A tyrosine, with its broad ring and polar tip, sits on a helix of the target, a DUF721 domain-containing protein from unclassified Prevotella. The site around it mixes hydrophobic and charged side chains, and the binder facing it is an 89-residue minibinder. Every structure here is computed, and every effect on binding is a judgement of a predicted interface, not a measurement.

The target sequence: MKRSEAKSLGQIIDEAINMTGQADDFNAYRLSSLWPDVVGQAINRMTTRRYVDSNHIFHVYLTSAVVKNELSFNRTALVEALNKAVGSTVITDIKFH

The starting binder: SKEKERKIKALIKAAELLKEKAEAGELTIEETADLTAYLIFKLAQVYGIDLEPFTLKFKSRKEAIAFTERLIDEVEAGRFERIVEEVRQ

This is the structural model for those sequences.
Amino acid sequence: MKRSEAKSLGQIIDEAINMTGQADDFNAYRLSSLWPDVVGQAINRMTTRRYVDSNHIFHVYLTSAVVKNELSFNRTALVEALNKAVGSTVITDIKFH
Amino acid sequence: SKEKERKIKALIKAAELLKEKAEAGELTIEETADLTAYLIFKLAQVYGIDLEPFTLKFKSRKEAIAFTERLIDEVEAGRFERIVEEVRQ
Repeated sequence: MKRSEAKSLGQIIDEAINMTGQADDFNAYRLSSLWPDVVGQAINRMTTRRYVDSNHIFHVYLTSAVVKNELSFNRTALVEALNKAVGSTVITDIKFH
Repeated sequence: SKEKERKIKALIKAAELLKEKAEAGELTIEETADLTAYLIFKLAQVYGIDLEPFTLKFKSRKEAIAFTERLIDEVEAGRFERIVEEVRQ
């Protein structure tokens, strides 16, 4: 189980600023920053904006309809790959725009 | 504003703690890089600077600690934009 490992990094931030909830924000940031590693540079260059919302949905904006359709077909695998790359369950879904 | 200044001071305190933990060997080089990138991203939000999510890599613990110290110094001196320019490269 990897829950404690991901939380320990976020707990450092919580301790540092004496606030709670920053672990989730840190993990959301990490997930977003790892997008190029998961999808590769070609798809990353087609990505114009990406972020995790407060409902744990990863929003991805792409310039190619073909790539949007390809990634949408593989949505479940992408969710699993991104969460695995972070080491925590950060998102439950991806919305392509 | 006072709220903006408070947020900046809190993030600098987080950077100081991050540096202390890295100096004490309590963080790996990768962990230090991930946390430092996050702190820069949060600072950019406070400054109203649009910065895409990014990653940092350091070749050594010494490099990671030096970068974190420089981040603190540049923000305290009012030169945070130099850090933003550097990470955008």

In the starting model, binder Tyr38 and Phe41, on helix 2, surround that tyrosine, target Tyr29, together with Pro53 in the following loop. Binder Leu35 lies against target Leu9, Ile12, Ile13 and Phe26, while binder Asp34 and Lys42 form salt bridges with target Arg30 and Asp25, respectively. Each mutant is made from, and compared with, the best design so far, called the reference.

As a variant of the starting design, Phe41His is predicted to be a stronger binder. Both rings rest on target Tyr29, but the binder shifts and its Pro53 gains contact with target Arg50. The smaller, more polar histidine may let the neighbouring loop settle differently. This mutant becomes the reference.

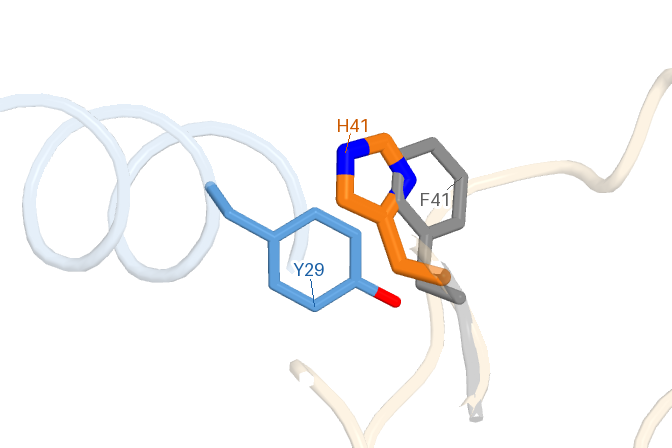
Phe41His beside target Tyr29, with the old side chain in gray, the new one in orange and target residues in blue. Each close-up shows one of several predicted models, with close polar atoms joined by dashes; the text follows the consensus of the predictions, so the two can differ.

With Ala10Lys and Leu17Asn, both on helix 1, interaction with the target is expected to be favoured. Binder Leu17 has no steady partner in the reference, whereas Asn17, in a shifted pose, hydrogen-bonds to the backbone of target Glu15 and Ala16 and touches target Ile17 and Asn18. An amide can satisfy exposed backbone groups as leucine cannot. Binder position 10 merely trades a graze of target Ala16 for one of Met19, so the asparagine offers the readier explanation, though neither change is tested alone. Both are kept.

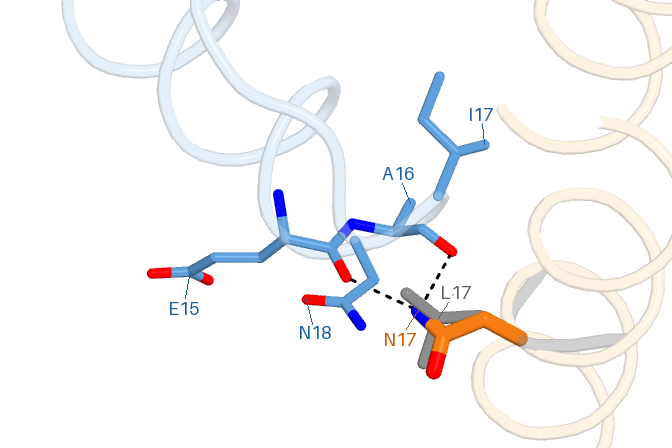
Leu17Asn with target Glu15, Ala16, Ile17 and Asn18, the old binder overlaid on the new pose.

Against the target, Glu31Gly with Lys42Arg makes for a better predicted binder. On helix 2, glycine gives up the glutamate's contact with target Met1 and its salt bridge to target Arg3. Arginine exchanges the lysine's salt bridge to target Asp25 for a hydrogen bond to target Gln22. Salt bridges alone are evidently a poor guide here. Both changes enter the reference.

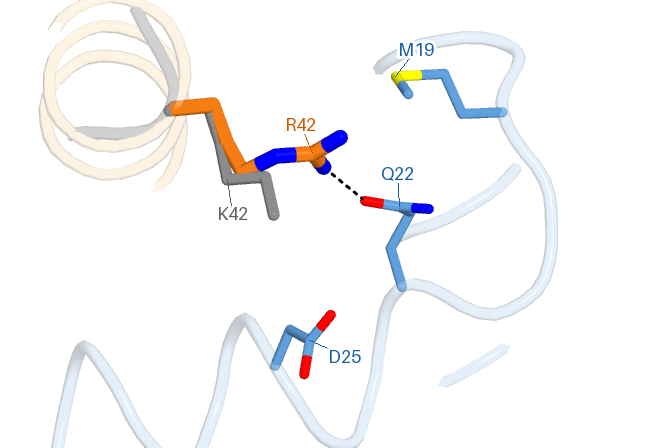
Lys42Arg near target Met19, Gln22 and Asp25.

Following Arg42Lys, the binder is expected to hold the target far less tightly. Lysine recovers the bridge to target Asp25 but drops the bond to Gln22. The pose moves, parting binder Ala14 from target Ile17 and Met19. This reversal isolates position 42 and suggests that, with binder Gly31 present, arginine's longer reach and flat hydrogen-bonding head help set the pose. Arginine stays.

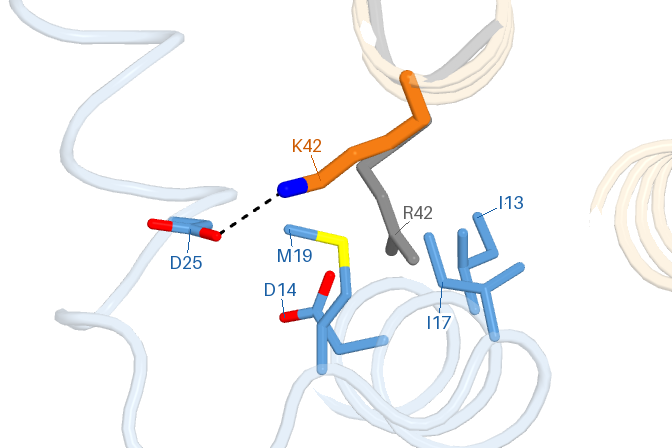
Arg42Lys with target Ile17, Met19 and Asp25, the old binder overlaid on the new pose.

For Leu35Arg, predicted affinity declines steeply from the reference. The arginine keeps leucine's contact with target Phe26 and adds target Leu9, but the binder shifts and helix 1 loses contacts with target Glu15, Ile17 and Met19. Placing a charge among hydrophobic side chains is probably costly.

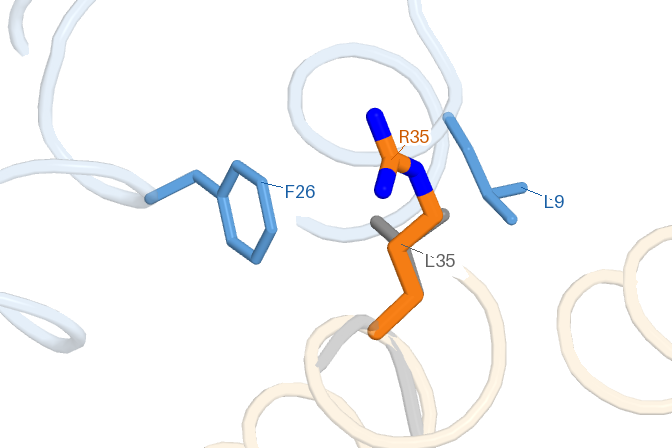
Leu35Arg with target Leu9 and Phe26, the old binder overlaid on the new pose.

The mutant combining Leu35Arg and Thr36Ile is modelled as a much weaker binder than the reference. Binder position 36 has no lasting target contact before or after. The arginine reaches target Ala6 and Leu9 as well as Phe26, and the same helix 1 contacts disappear as the pose shifts. A hydrophobic neighbour does not appear to offset the charge.

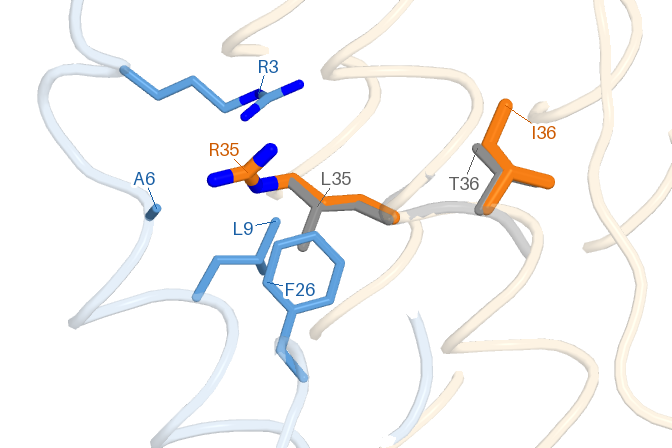
Leu35Arg and Thr36Ile with target Arg3, Ala6, Leu9 and Phe26, the two binders overlaid.

Under Glu26Leu and Leu35Arg, interaction is predicted to be strongly disfavoured. The new loop leucine only brushes target Leu9, where glutamate had no steady partner. The arginine lies against target Ile17 and Phe26, and binder Asn17 loses its bond to target Glu15. Arginine again has hydrophobic surroundings, consistent with the same mismatch.

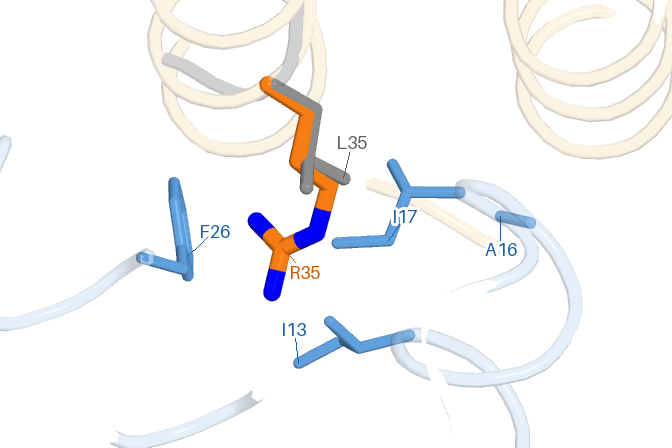
Leu35Arg among target Ile13, Ala16, Ile17 and Phe26.

Pro53Asp makes for a far worse binder in the prediction. The loop proline nestles against target Tyr29, Ser32, Ser33 and Arg50, with a backbone hydrogen bond to the last. The mutant cannot be placed reliably, so its contacts are unknown. Aspartate might look like a partner for target Arg50, but proline's rigid, nonpolar ring probably matters more.

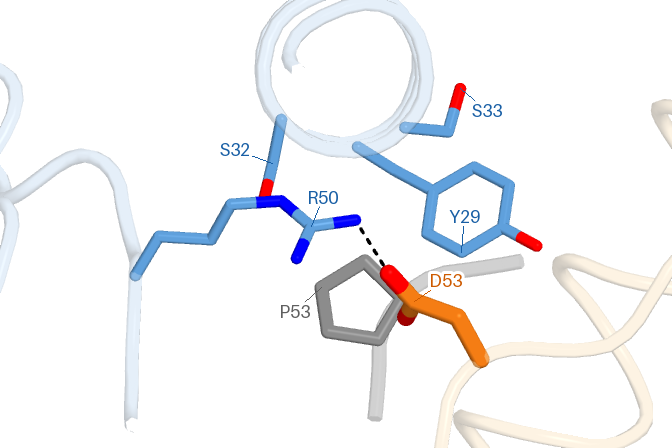
Pro53Asp with target Tyr29, Ser32, Ser33 and Arg50.

After Leu27Met and Leu35Tyr, the binder is expected to bind less tightly. Its loop position 27 moves from target Ala16 to Ile13, and the tyrosine touches target Ile13 and Ile17 besides Phe26. Binder Asn17 trades its bonds to the backbone of target Glu15 and Ala16 for one to Ile17. Extra bulk may nudge helix 1 out of register, though either change could be responsible.

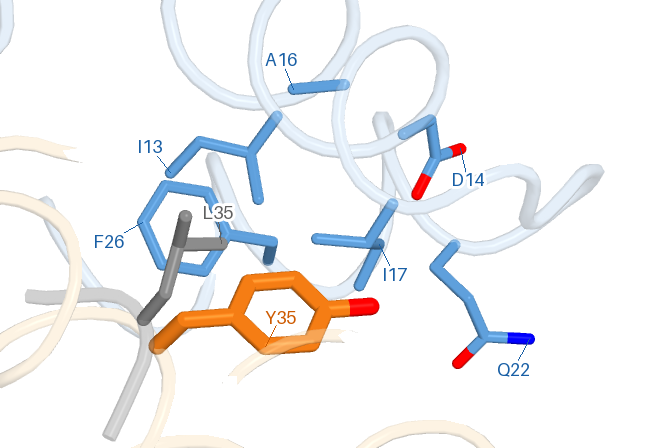
Leu35Tyr among target Ile13, Ile17, Gln22 and Phe26.

With Ala14Val and Lys21His, computed affinity falls below that of the reference. On helix 1, valine meets target Ala16 and Ile17 where alanine met Ile17 and Met19, and histidine meets target Ile12 where lysine met Ala16. The shift costs binder Asn17 its bonds to the target backbone, perhaps because branched valine needs more room than alanine.

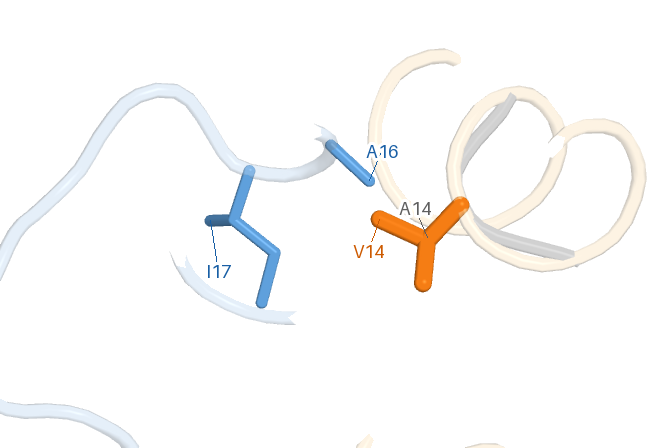
Ala14Val with target Ala16 and Ile17, the old binder overlaid on the new pose.

As a variant of the reference, Asn17Ile with Tyr38Leu is predicted to be a far weaker binder. Isoleucine lacks the amide that bonds to the target backbone. Leucine removes a side chain that spans target Ile17, Asp25, Phe26 and Tyr29 and hydrogen-bonds to Gln22. No dependable arrangement of the complex emerges, and this mutant cannot separate the two losses.

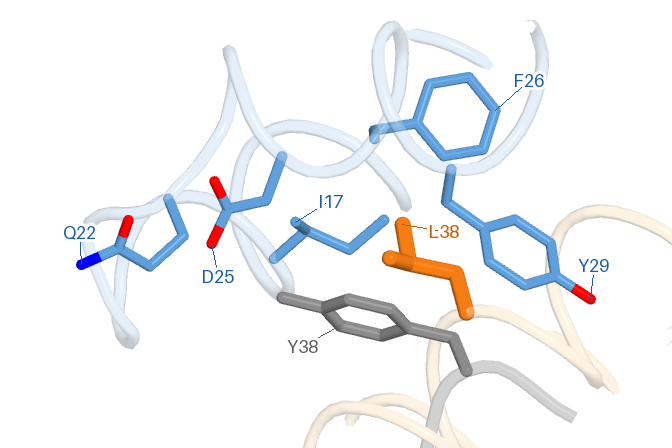
Tyr38Leu with target Ile17, Gln22, Asp25, Phe26 and Tyr29.

In the mutant carrying Ala14Leu and Arg42Leu, interaction is expected to be heavily disfavoured. Binder position 14 slides from target Ile17 and Met19 to Ile12, Glu15 and Ala16. Binder Leu42 cannot hydrogen-bond to target Gln22 and only skims Ala16 and Asp24. Binder Asn17 again lets go of the target backbone, so crowding and lost polar contacts may both contribute.

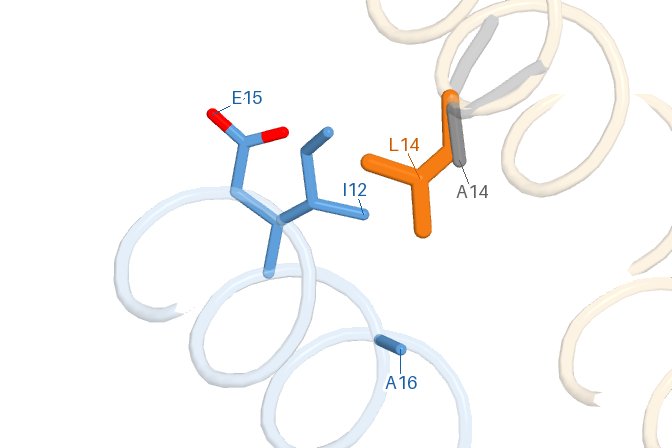
Ala14Leu with target Ile12, Glu15 and Ala16, the old binder overlaid on the new pose.

Together, Leu18Phe and Pro53Leu make for a much worse predicted binder. In the reference, binder Leu18 on helix 1 shares a backbone hydrogen bond with target Ala16, and the proline sits by target Tyr29 and Arg50. The mutant's position on the target is uncertain. Hydrophobicity alone may not replace proline's shape, although the phenylalanine could also be at fault.

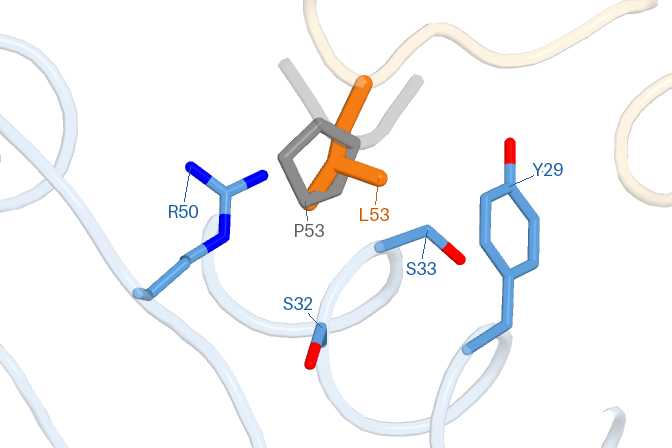
Pro53Leu with target Tyr29, Ser32, Ser33 and Arg50.

Following Lys21Arg and His41Trp, binding is predicted to be less tight. Arginine keeps the contact with target Ala16 and adds a hydrogen bond to the backbone of target Glu15. Tryptophan still meets target Tyr29, but binder Pro53 and Phe54 lose their packing against target Arg50 and Tyr29, respectively. The larger ring may disturb that loop, though its effect is not isolated.

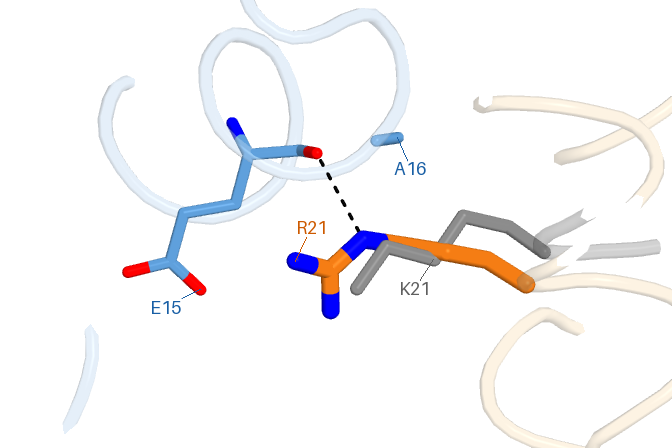
Lys21Arg beside target Glu15 and Ala16.

For Tyr38Lys with Thr68Ile, modelled affinity drops sharply. Binder Thr68, on helix 3, has no regular target contact, whereas the tyrosine lies at the centre of the interface. The mutant yields no trustworthy placement. A flexible, charged lysine is probably a poor substitute for a ring beside target Phe26 and Tyr29, but an effect from helix 3 cannot be excluded.

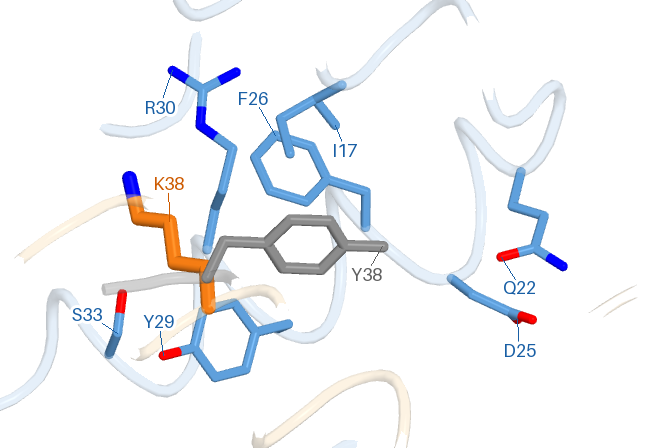
Tyr38Lys among target Ile17, Gln22, Asp25, Phe26 and Tyr29.

The Leu35Phe mutant is computed to be a weaker binder than the reference. The ring leaves target Phe26 for Leu9, Ile12 and Ile13, while binder Ala14 loses target Met19 and binder Asn17 loses target Glu15 and Ile17. Since both side chains are hydrophobic, size and shape seem to matter here too.

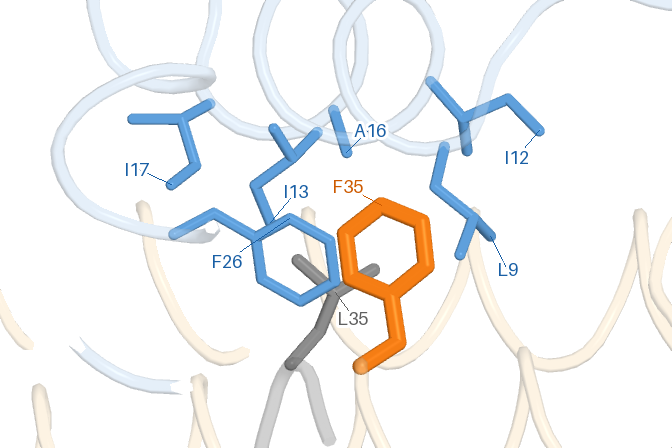
Leu35Phe among target Leu9, Ile12, Ile13 and Phe26.

Under Ala14Trp and His41Tyr, interaction is predicted to be greatly disfavoured. Tyrosine keeps histidine's contact with target Tyr29, but tryptophan lands on target Thr20 instead of Ile17 and Met19. The pose shifts and binder Asn17 loses its bonds to the target backbone. This echoes the other enlargements of binder position 14, although each comes with a second change.

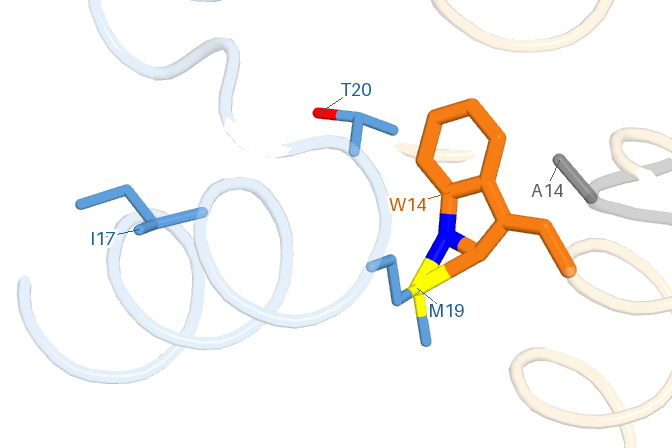
Ala14Trp with target Ile17, Met19 and Thr20, the old binder overlaid on the new pose.

Leu39Val with His41Ile makes for a far worse binder in the model. On helix 2, the shorter valine scarcely reaches target Ile17, which leucine touched steadily. Isoleucine still meets target Tyr29, but binder Glu52 loses its salt bridge to target Arg50. Both lost reach and the missing flat ring are plausible causes.

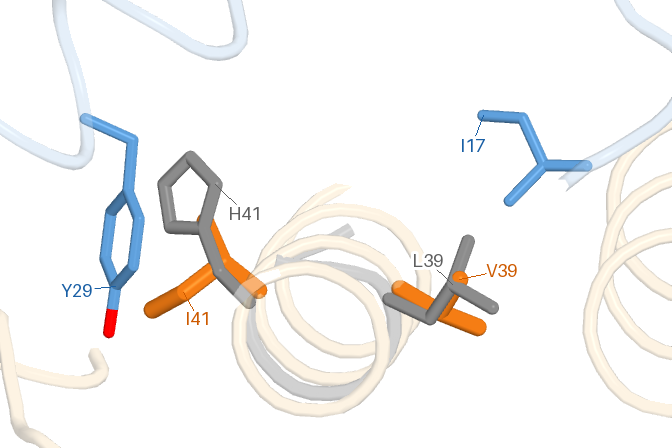
Leu39Val and His41Ile with target Ile17 and Tyr29.

Following Tyr38Leu alone, the binder is expected to bind far less tightly. The complex no longer takes a reliable shape in the prediction, even with binder Asn17 intact, so this change suffices for a large loss. Leucine presumably can neither cover target Ile17, Asp25, Phe26 and Tyr29 as the ring does nor replace its hydrogen bond to Gln22.

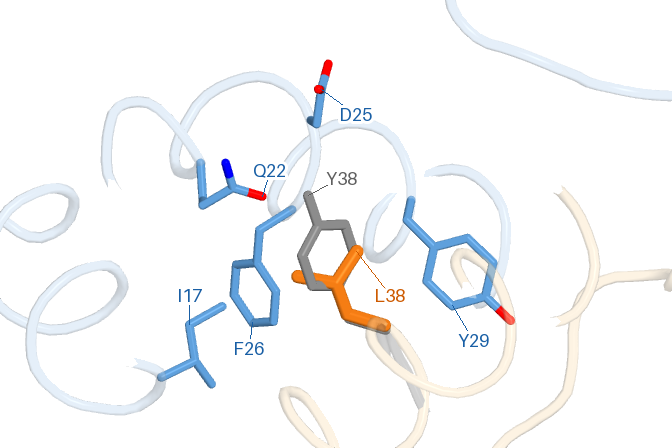
Tyr38Leu with target Ile17, Gln22, Asp25, Phe26 and Tyr29, the mutant overlaid on the earlier pose.

The best design overall carries Ala10Lys, Leu17Asn, Glu31Gly, Phe41His and Lys42Arg, and it is predicted to bind far better than the starting one.

Its sequence: SKEKERKIKKLIKAAENLKEKAEAGELTIEGTADLTAYLIHRLAQVYGIDLEPFTLKFKSRKEAIAFTERLIDEVEAGRFERIVEEVRQ

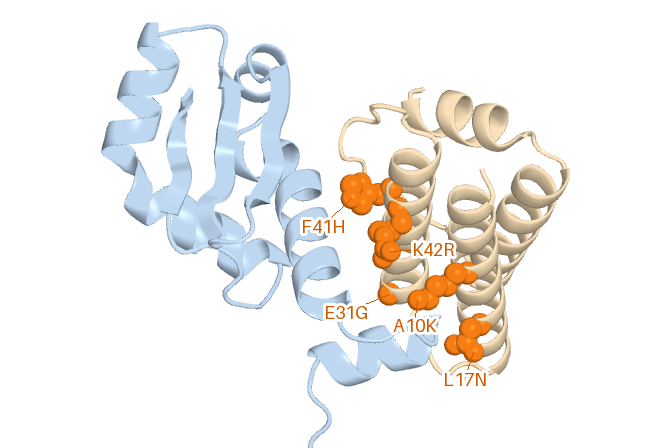
The final complex, with the target in pale blue, the binder in pale orange and the side chains that differ from the start as orange spheres.

Against this target, the predictions favour a binder whose helix 2 presents tyrosine at 38 to target Phe26 and Tyr29, leucine at 35 to target Phe26, and arginine rather than lysine at 42 to target Gln22. They prefer histidine to phenylalanine at binder position 41, beside target Tyr29, and a proline at 53 in the adjoining loop. Single changes support each of these choices. Paired changes point, less firmly, to a small alanine at binder position 14, an asparagine at 17 that bonds to the backbone of target Glu15 and Ala16, and a leucine at 39 that reaches target Ile17.

The predictions argue against arginine or aromatic bulk at binder position 35, against giving up the ring at 38 or the proline at 53, and probably against enlarging position 14. New contacts deserve caution when they pull the binder's helix 1 away from its hydrogen bonds to the target backbone.